# Designing a minibinder for a probable chorismate pyruvate-lyase

The target is a probable chorismate pyruvate-lyase from Aeromonadales.

Target sequence: MSLLLHDTAMTPSSDSHWHWGQEPPASPALQSWLHEPGSLTRLLRRHCRQFRVQVLADKVLRPLTPEQAVLLEARQGYCREVLLRCDDTPWVYATSLYSPATQQALPALTGLGARALGELMFESPDLVRTPFELAQLAPEEYQRLTNHAGLAAEMPAAMPWARRSALSTGCARVLVTELFLPDSAPYQDTV

Starting binder: NDDDNLSEAKLAQLEDIAEYAVEEFESVERFERFLKRNAARYPRTWLRFFRRALRKKKREERQQ

The predicted pose of the binder on its target:
């Protein structure tokens, strides 16, 4: 219940300053998850007896970093933050950023409620995705995220990995960031 | 919805974004690396704006 969502559109999203552009990890299992080309939601539904989306924030206008601004062609973007839960265990922290122009072109983005954004975007026959950029979180970045998202503060033995890509269809473009949390399947059998 | 046929308003917006991005990136090198990772997704018009903004930034850095 420690969501920090009441404050302003003056701060960038939590993932804004993660160290994007890193080389992939050696683990084949983790690489497979980080480069999953399809709907992550569909993949999680296959792995989970009970899949649930917990909305942490929706339609919060935030300033964009230079990288985000180039990717989204805007200085500000609406941010949606969710936890994807597998049998009540948080497996993915995800953000979705999109410009006001994209919101106007695809209004369903603001009406998702507890549904996964991937279900909407992957319905489009002309969907295109940028190559994934990867980031392993630094310990201080992970600690800040767990505090922000109301997750357990225990530090894992190895810091988790995130991926980022832009999904485009027509005039709509959404920057999706997904952090695979330590208790999720990508880190099982990593040896 | 065409290749490079953008309205004048959209072109002005893209130029503003390019100038914003070049000014706010940590370094010219990081900006160029970011562009290389993502360039295939942008129209040639975007690359022209980025190159112009980049040249301006390089000039400013020499005069510090």
């Amino acid at each position: 219940m420690s969501l920090l969502l009441h404050d302003t559109a003056m701060t960038p999203s939590s993932d804004s300053h993660w160290h994007w552009g890193q080389e992939p990890p050696a683990s084949p299992a983790l690489q497979s998850w980080l480069h999953e080309p399809g709907s992550l939601t569909r993949l999680l539904r296959r792995h989970c007896r009970q899949f649930r989306v917990q909305v942490l924030a929706d339609k919060v206008l935030r300033p964009l970093t230079p990288e985000q601004a180039v990717l989204l062609e805007a200085r500000q973007g609406y941010c949606r933050e969710v936890l994807l839960r597998c049998d009540d265990t948080p497996w993915v922290y995800a953000t979705s950023l999109y410009s006001p122009a994209t919101q106007q072109a695809l209004p369903a983005l603001t009406g998702l409620g507890a549904r996964a954004l991937g279900e909407l975007m992957f319905e489009s026959p002309d969907l295109v995705r940028t190559p994934f950029e990867l980031a392993q979180l630094a310990p201080e970045e992970y600690q800040r995220l767990t505090n922000h998202a109301g997750l357990a503060a225990e530090m894992p033995a190895a810091m988790p990995w995130a991926r980022r890509s832009a999904l485009s269809t027509g005039c709509a473009r959404v920057l999706v960031t997904e952090l695979f949390l330590p208790d999720s399947a990508p880190y099982q059998d990593t040896v | 919805n065409d290749d490079d046929n953008l309205s004048e308003a959209k072109l002005a917006q893209l130029e503003d974004i390019a100038e914003y991005a070049v000014e706010e990136f940590e370094s010219v090198e990081r900006f160029e690396r970011f562009l290389k990772r993502n360039a295939a997704r942008y129209p040639r018009t975007w690359l022209r704006f980025f190159r112009r903004a980049l040249r301006k930034k390089k000039r400013e850095e020499r005069q510090q």

All structures here are predicted, and every verdict on binding is computed from them rather than measured.

## The binder's first two helices

Problem 1. Is the binder predicted to hold the target more tightly or more loosely with Y20L and R37K?

Solution. More loosely. In the incumbent, the best design so far, Y20 on helix 1 hydrogen-bonds to the backbone of target L64 and lies against P66, A69 and R75. Binder R37 on helix 2 forms a salt bridge with target E133. Leucine lacks the hydroxyl and lysine has a shorter reach, but the variant cannot be placed reliably, so the cause stays open.

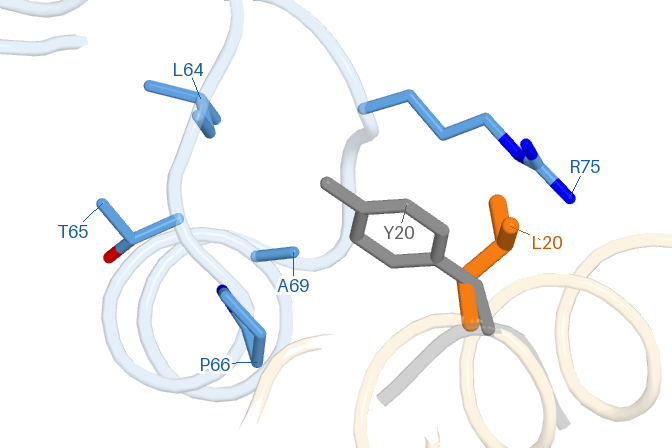
Y20L near target L64, P66, A69 and R75, overlaid on the earlier pose, with the old side chain gray, the new one orange and target residues blue. Dashes in these pictures mark polar contacts in a single prediction; the discussion ignores those that don't recur across predictions.

Problem 2. Suppose I17K and R37F are swapped in. Is that a predicted upgrade?

Solution. No, a downgrade, with no dependable pose. Binder I17 on helix 1 nestles against target A69, V70 and E73 through R75. Lysine puts a charge by that partly nonpolar patch, while phenylalanine cannot pair with target E133. Either could matter.

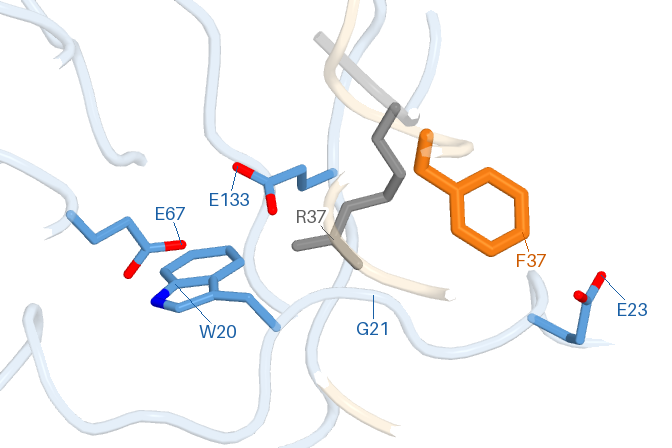
R37F near target G21, E67 and E133.

Problem 3. A quick check on I17N with R41Y: predicted gain, loss or wash?

Solution. Loss. Polar asparagine replaces the isoleucine beside target A69 and V70, and tyrosine replaces a helix 2 arginine that touches target T130 near the like-charged R173. The new contacts are too uncertain to separate the two effects.

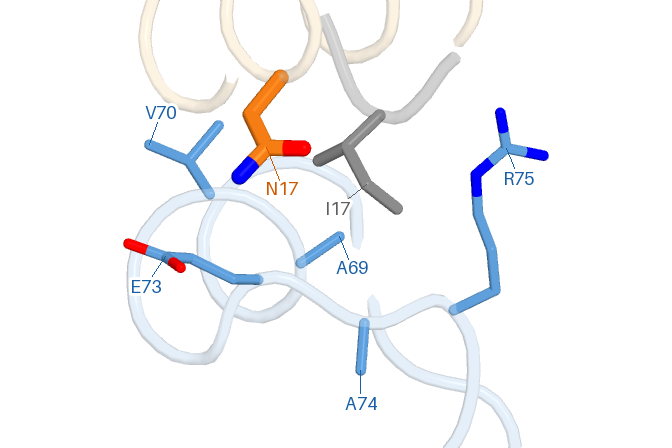
I17N near target A69, V70 and E73.

Problem 4. Do Y20L and F34N make the binder less effective in the model?

Solution. Yes, less effective, and its placement is unclear. Binder F34 on helix 2 covers E67, V70 and L71 of a target helix. Removing two aromatic rings at once plausibly leaves too little packing surface.

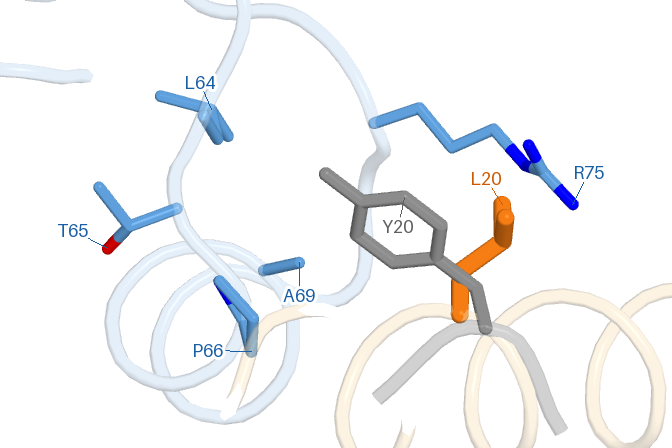
Y20L near target L64, P66 and R75, overlaid on the earlier pose.

Problem 5. In the model, do Y20D and R30E tighten or loosen the complex?

Solution. They loosen it, leaving no trustworthy pose. Binder R30 on helix 2 pairs with target E67, which a glutamate would be expected to repel. Aspartate also gives up the ring that rests on target P66.

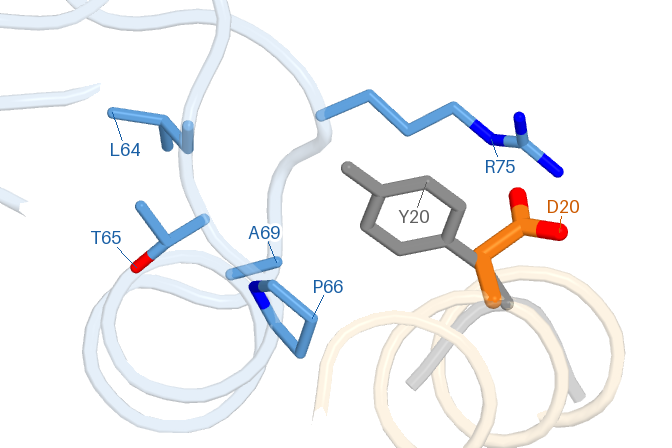
Y20D near target L64, P66 and R75, overlaid on the earlier pose.

## Helix 1 and the surface around target P66

Problem 6. Is the E24Y variant expected to bind more tightly or more loosely?

Solution. More tightly, and it becomes the incumbent. Near the end of helix 1, E24 touches only target P66, whereas tyrosine covers T65 too. Aromatic rings pack well on proline, which may explain the gain.

The pose also shifts: binder A21 and F34 reach target P66, and binder R41 pairs with E67. Binder F25 and F34 leave target E67, and F34 also leaves V70.

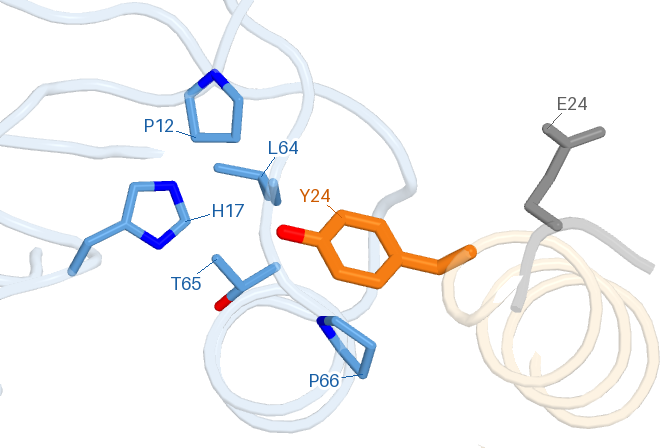
E24Y near target P12, T65 and P66, with the old binder overlaid on the new pose.

Problem 7. Would swapping in D16G and I17Q be a predicted upgrade?

Solution. No, a large downgrade, without a reliable pose. Glycine removes the salt bridge from binder D16 to target R75 and tends to destabilize helices. Glutamine brings a polar group to target A69 and V70. Both may contribute.

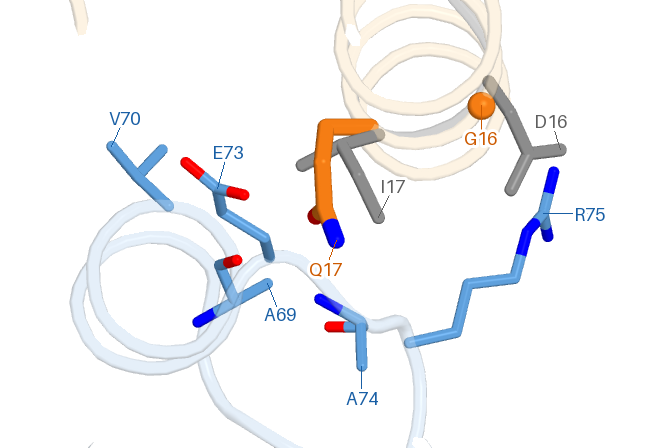
I17Q and D16G near target A69, V70 and R75, overlaid on the earlier pose.

Problem 8. A21G with F34V: computed gain, loss or wash?

Solution. A large loss. In the incumbent, both binder residues touch target P66, one from each of the first two helices. Both swaps shrink the side chain and probably leave the proline poorly covered, though the model settles on no clear arrangement.

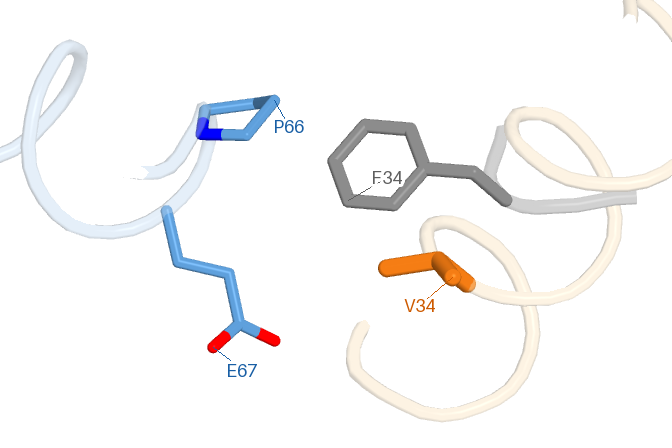
F34V near target P66 and E67.

Problem 9. Do Q13F and I17R weaken predicted binding?

Solution. Yes, greatly, and the binder's position becomes uncertain. Phenylalanine cannot make the hydrogen bond from binder Q13, on helix 1, to the backbone of target E73. Arginine brings bulk and charge to target A69 and V70. This step cannot apportion the damage.

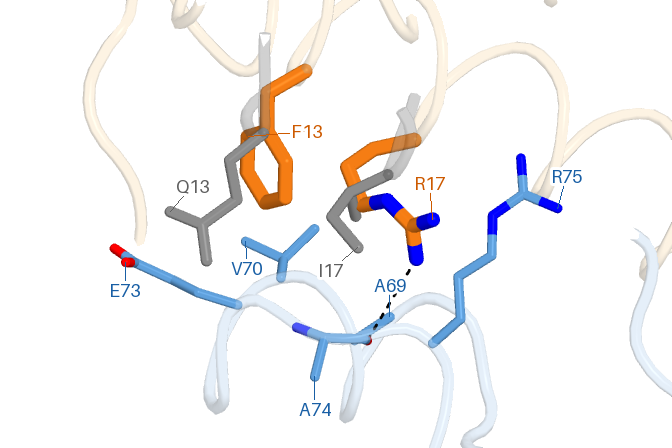
I17R and Q13F near target A69, V70 and E73.

Problem 10. Do K10R and A21E tighten or loosen the modelled complex?

Solution. They loosen it considerably. Arginine could in principle keep the salt bridge from binder K10, early in helix 1, to target E73. Glutamate replaces a small alanine against target P66 and looks more disruptive, but no credible pose is available to confirm that.

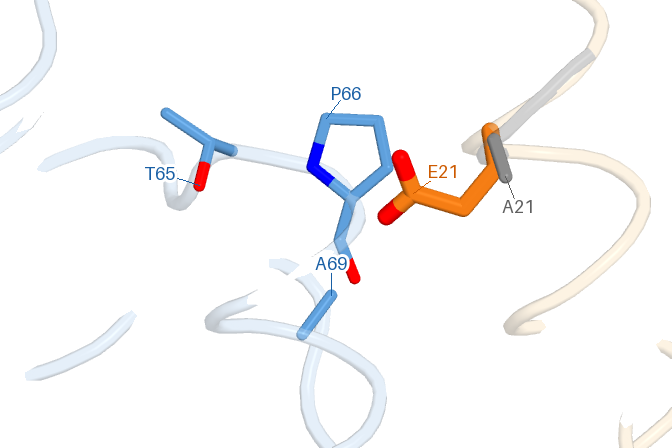
A21E near target T65, P66 and A69, overlaid on the earlier pose.

## The binder's loops and flanking helices

Problem 11. With F25Y and N38M, is predicted binding tighter or looser?

Solution. Tighter, and both swaps carry forward. In the loop after helix 1, Y25 rests on target P66 as phenylalanine does. On helix 2, N38 has no lasting contact in the incumbent, while methionine reaches target V70. That nonpolar contact is a plausible benefit, though neither swap is tested alone. Binder F34 also regains target E67, and binder I17 loses A74.

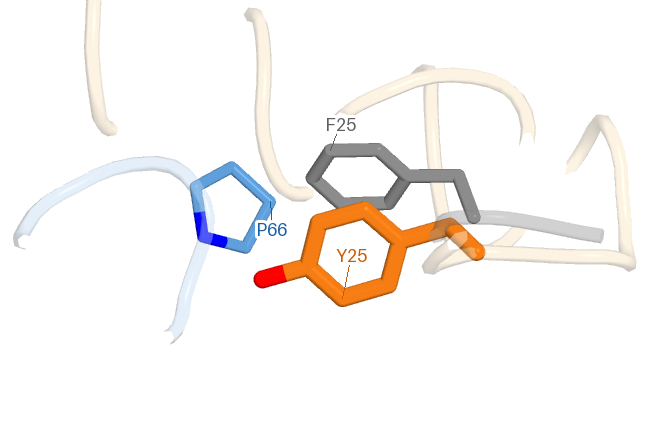
F25Y beside target P66.

Problem 12. Suppose D16E and Y20Q go in. Does the model call that an upgrade?

Solution. No, a large downgrade. Binder E16 keeps the salt bridge to target R75 and adds packing there. Q20 still touches R75 but loses tyrosine's contact with target A69 and its hydrogen bond to L64. Binder E23 also loses its pairing with R75, and binder Y42 moves from target V70 to L71. Glutamine may be too polar here, though D16E could share responsibility.

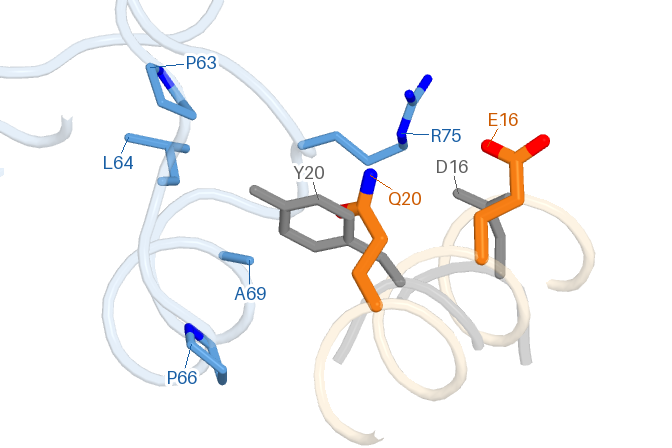
Y20Q and D16E near target L64, A69 and R75.

Problem 13. I17F with Y24S: predicted gain, loss or wash?

Solution. A large loss, with no convincing pose. Serine removes the ring covering target P12, T65 and P66. Phenylalanine is nonpolar like isoleucine but may be too bulky beside target A69 and V70.

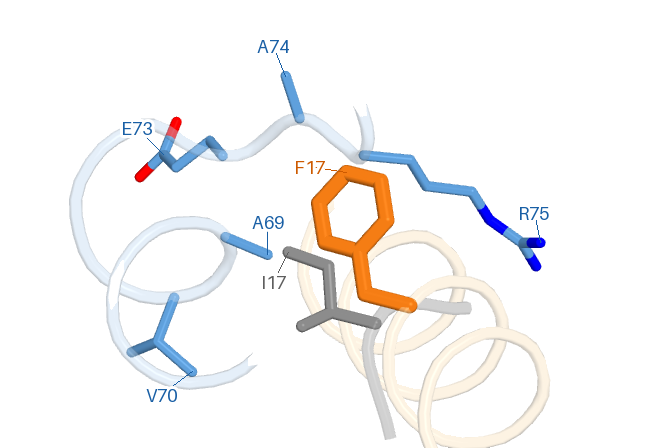
I17F near target A69, V70 and E73, overlaid on the earlier pose.

Problem 14. Does R41M make the modelled binder less effective?

Solution. No, about equally effective, so the incumbent stays. Binder R41 forms salt bridges with target E67 and E133 but also sits near the positive R164. Methionine makes no consistent contact. The lost attraction and the relieved repulsion may roughly cancel.

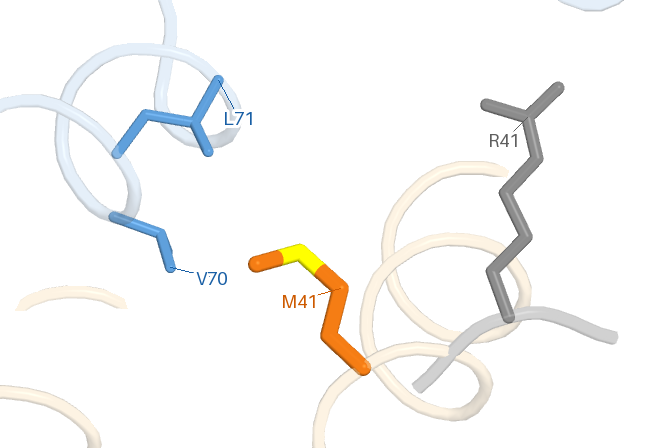
R41M near target V70 and L71, with the old binder overlaid on the new pose.

Problem 15. In the model, do Y20L and Y42F tighten or loosen the complex?

Solution. Neither, and they are not kept. In the loop after helix 2, F42 packs on target V70 just as tyrosine does. Binder L20 loses target L64 and A69 but keeps R75, which binder D16 now packs against too. The Y20 hydrogen bond therefore seems dispensable in this setting, so its loss alone may not explain step 12.

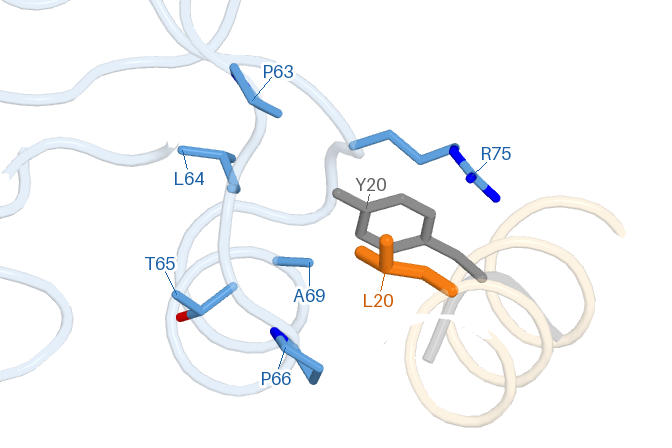
Y20L near target L64, A69 and R75.

Problem 16. Is the F34M variant predicted to bind more tightly or more loosely?

Solution. More loosely. Binder F34 lies against target P66 and E67, while methionine only grazes E67. The salt bridge from binder E23 to target R75 also disappears. This lone swap suggests that the ring's shape matters beyond being nonpolar.

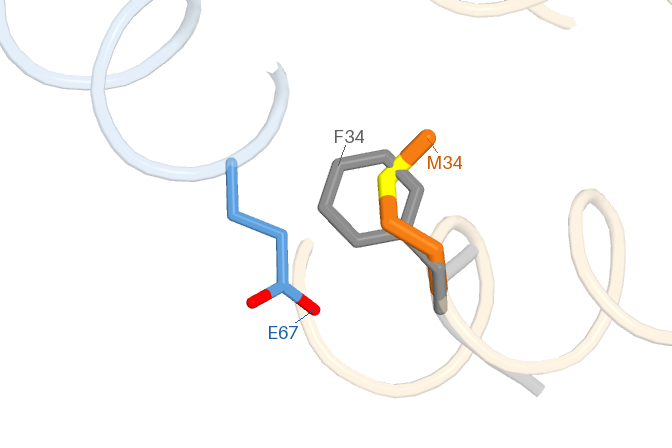
F34M beside target E67, with the old binder overlaid on the new pose.

Problem 17. Would E8P and Q13L be a predicted upgrade?

Solution. Yes, a large one, and both are kept. Binder position 8 has no stable target contact before or after, and L13 packs on target E73 as Q13 does in the incumbent. Binder I17 gains target P66, while binder Y20 loses A69 and binder E23 loses R75.

These contacts do not account for so large a gain. Leucine may suit the nonpolar stem of E73, or proline may shape the start of helix 1.

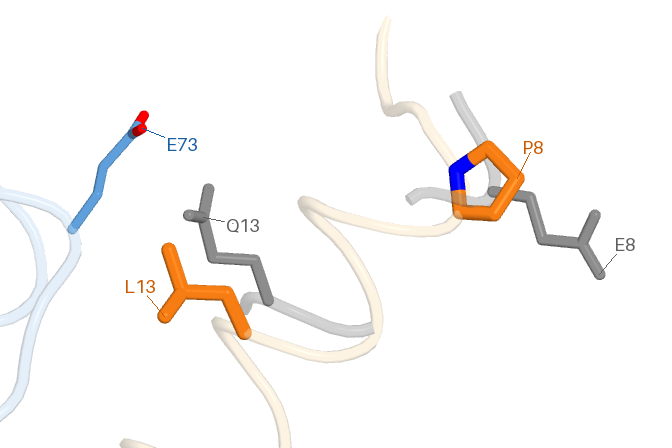
Q13L and E8P, with target E73.

## What the target wants from a binder

The best design comes from step 17 and carries E8P, Q13L, E24Y, F25Y and N38M. Its interface is confidently modelled, and it is predicted to bind far better than the start.

Final binder: NDDDNLSPAKLALLEDIAEYAVEYYESVERFERFLKRMAARYPRTWLRFFRRALRKKKREERQQ

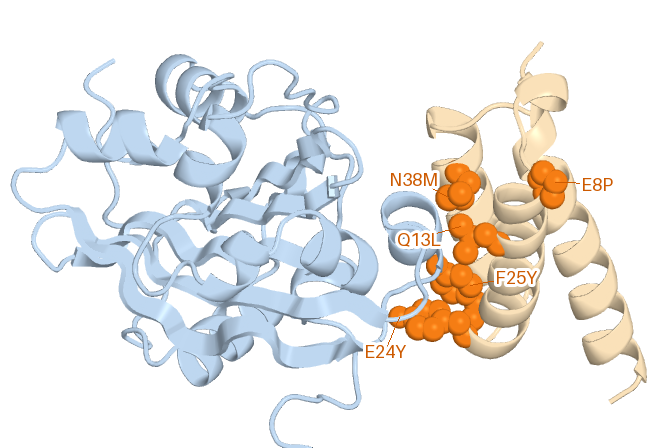
The final complex, with the target pale blue, the binder pale orange and the side chains that differ from the start as orange spheres.

The predictions favor nonpolar and aromatic cover over target P66 and V70. Binder I17 touches both. Binder Y20, A21, Y24, Y25 and F34 surround P66, while M38, Y42, W46 and F50 cover V70. Single swaps give the clearest support to rings at binder positions 24 and 34.

Around this core, the favored design sets binder K10 and L13 against target E73, binder D16 against R75, and binder R37 against E67. Binder position 41 tolerates methionine, and positions 20 and 42 together tolerate leucine and phenylalanine.

The predictions argue against replacing binder I17 or A21, putting polar side chains at 20, removing the rings at 24 and 34, or placing an acid near target E67. Apart from the single swaps at 24 and 34, these warnings rest on paired swaps, so each is provisional.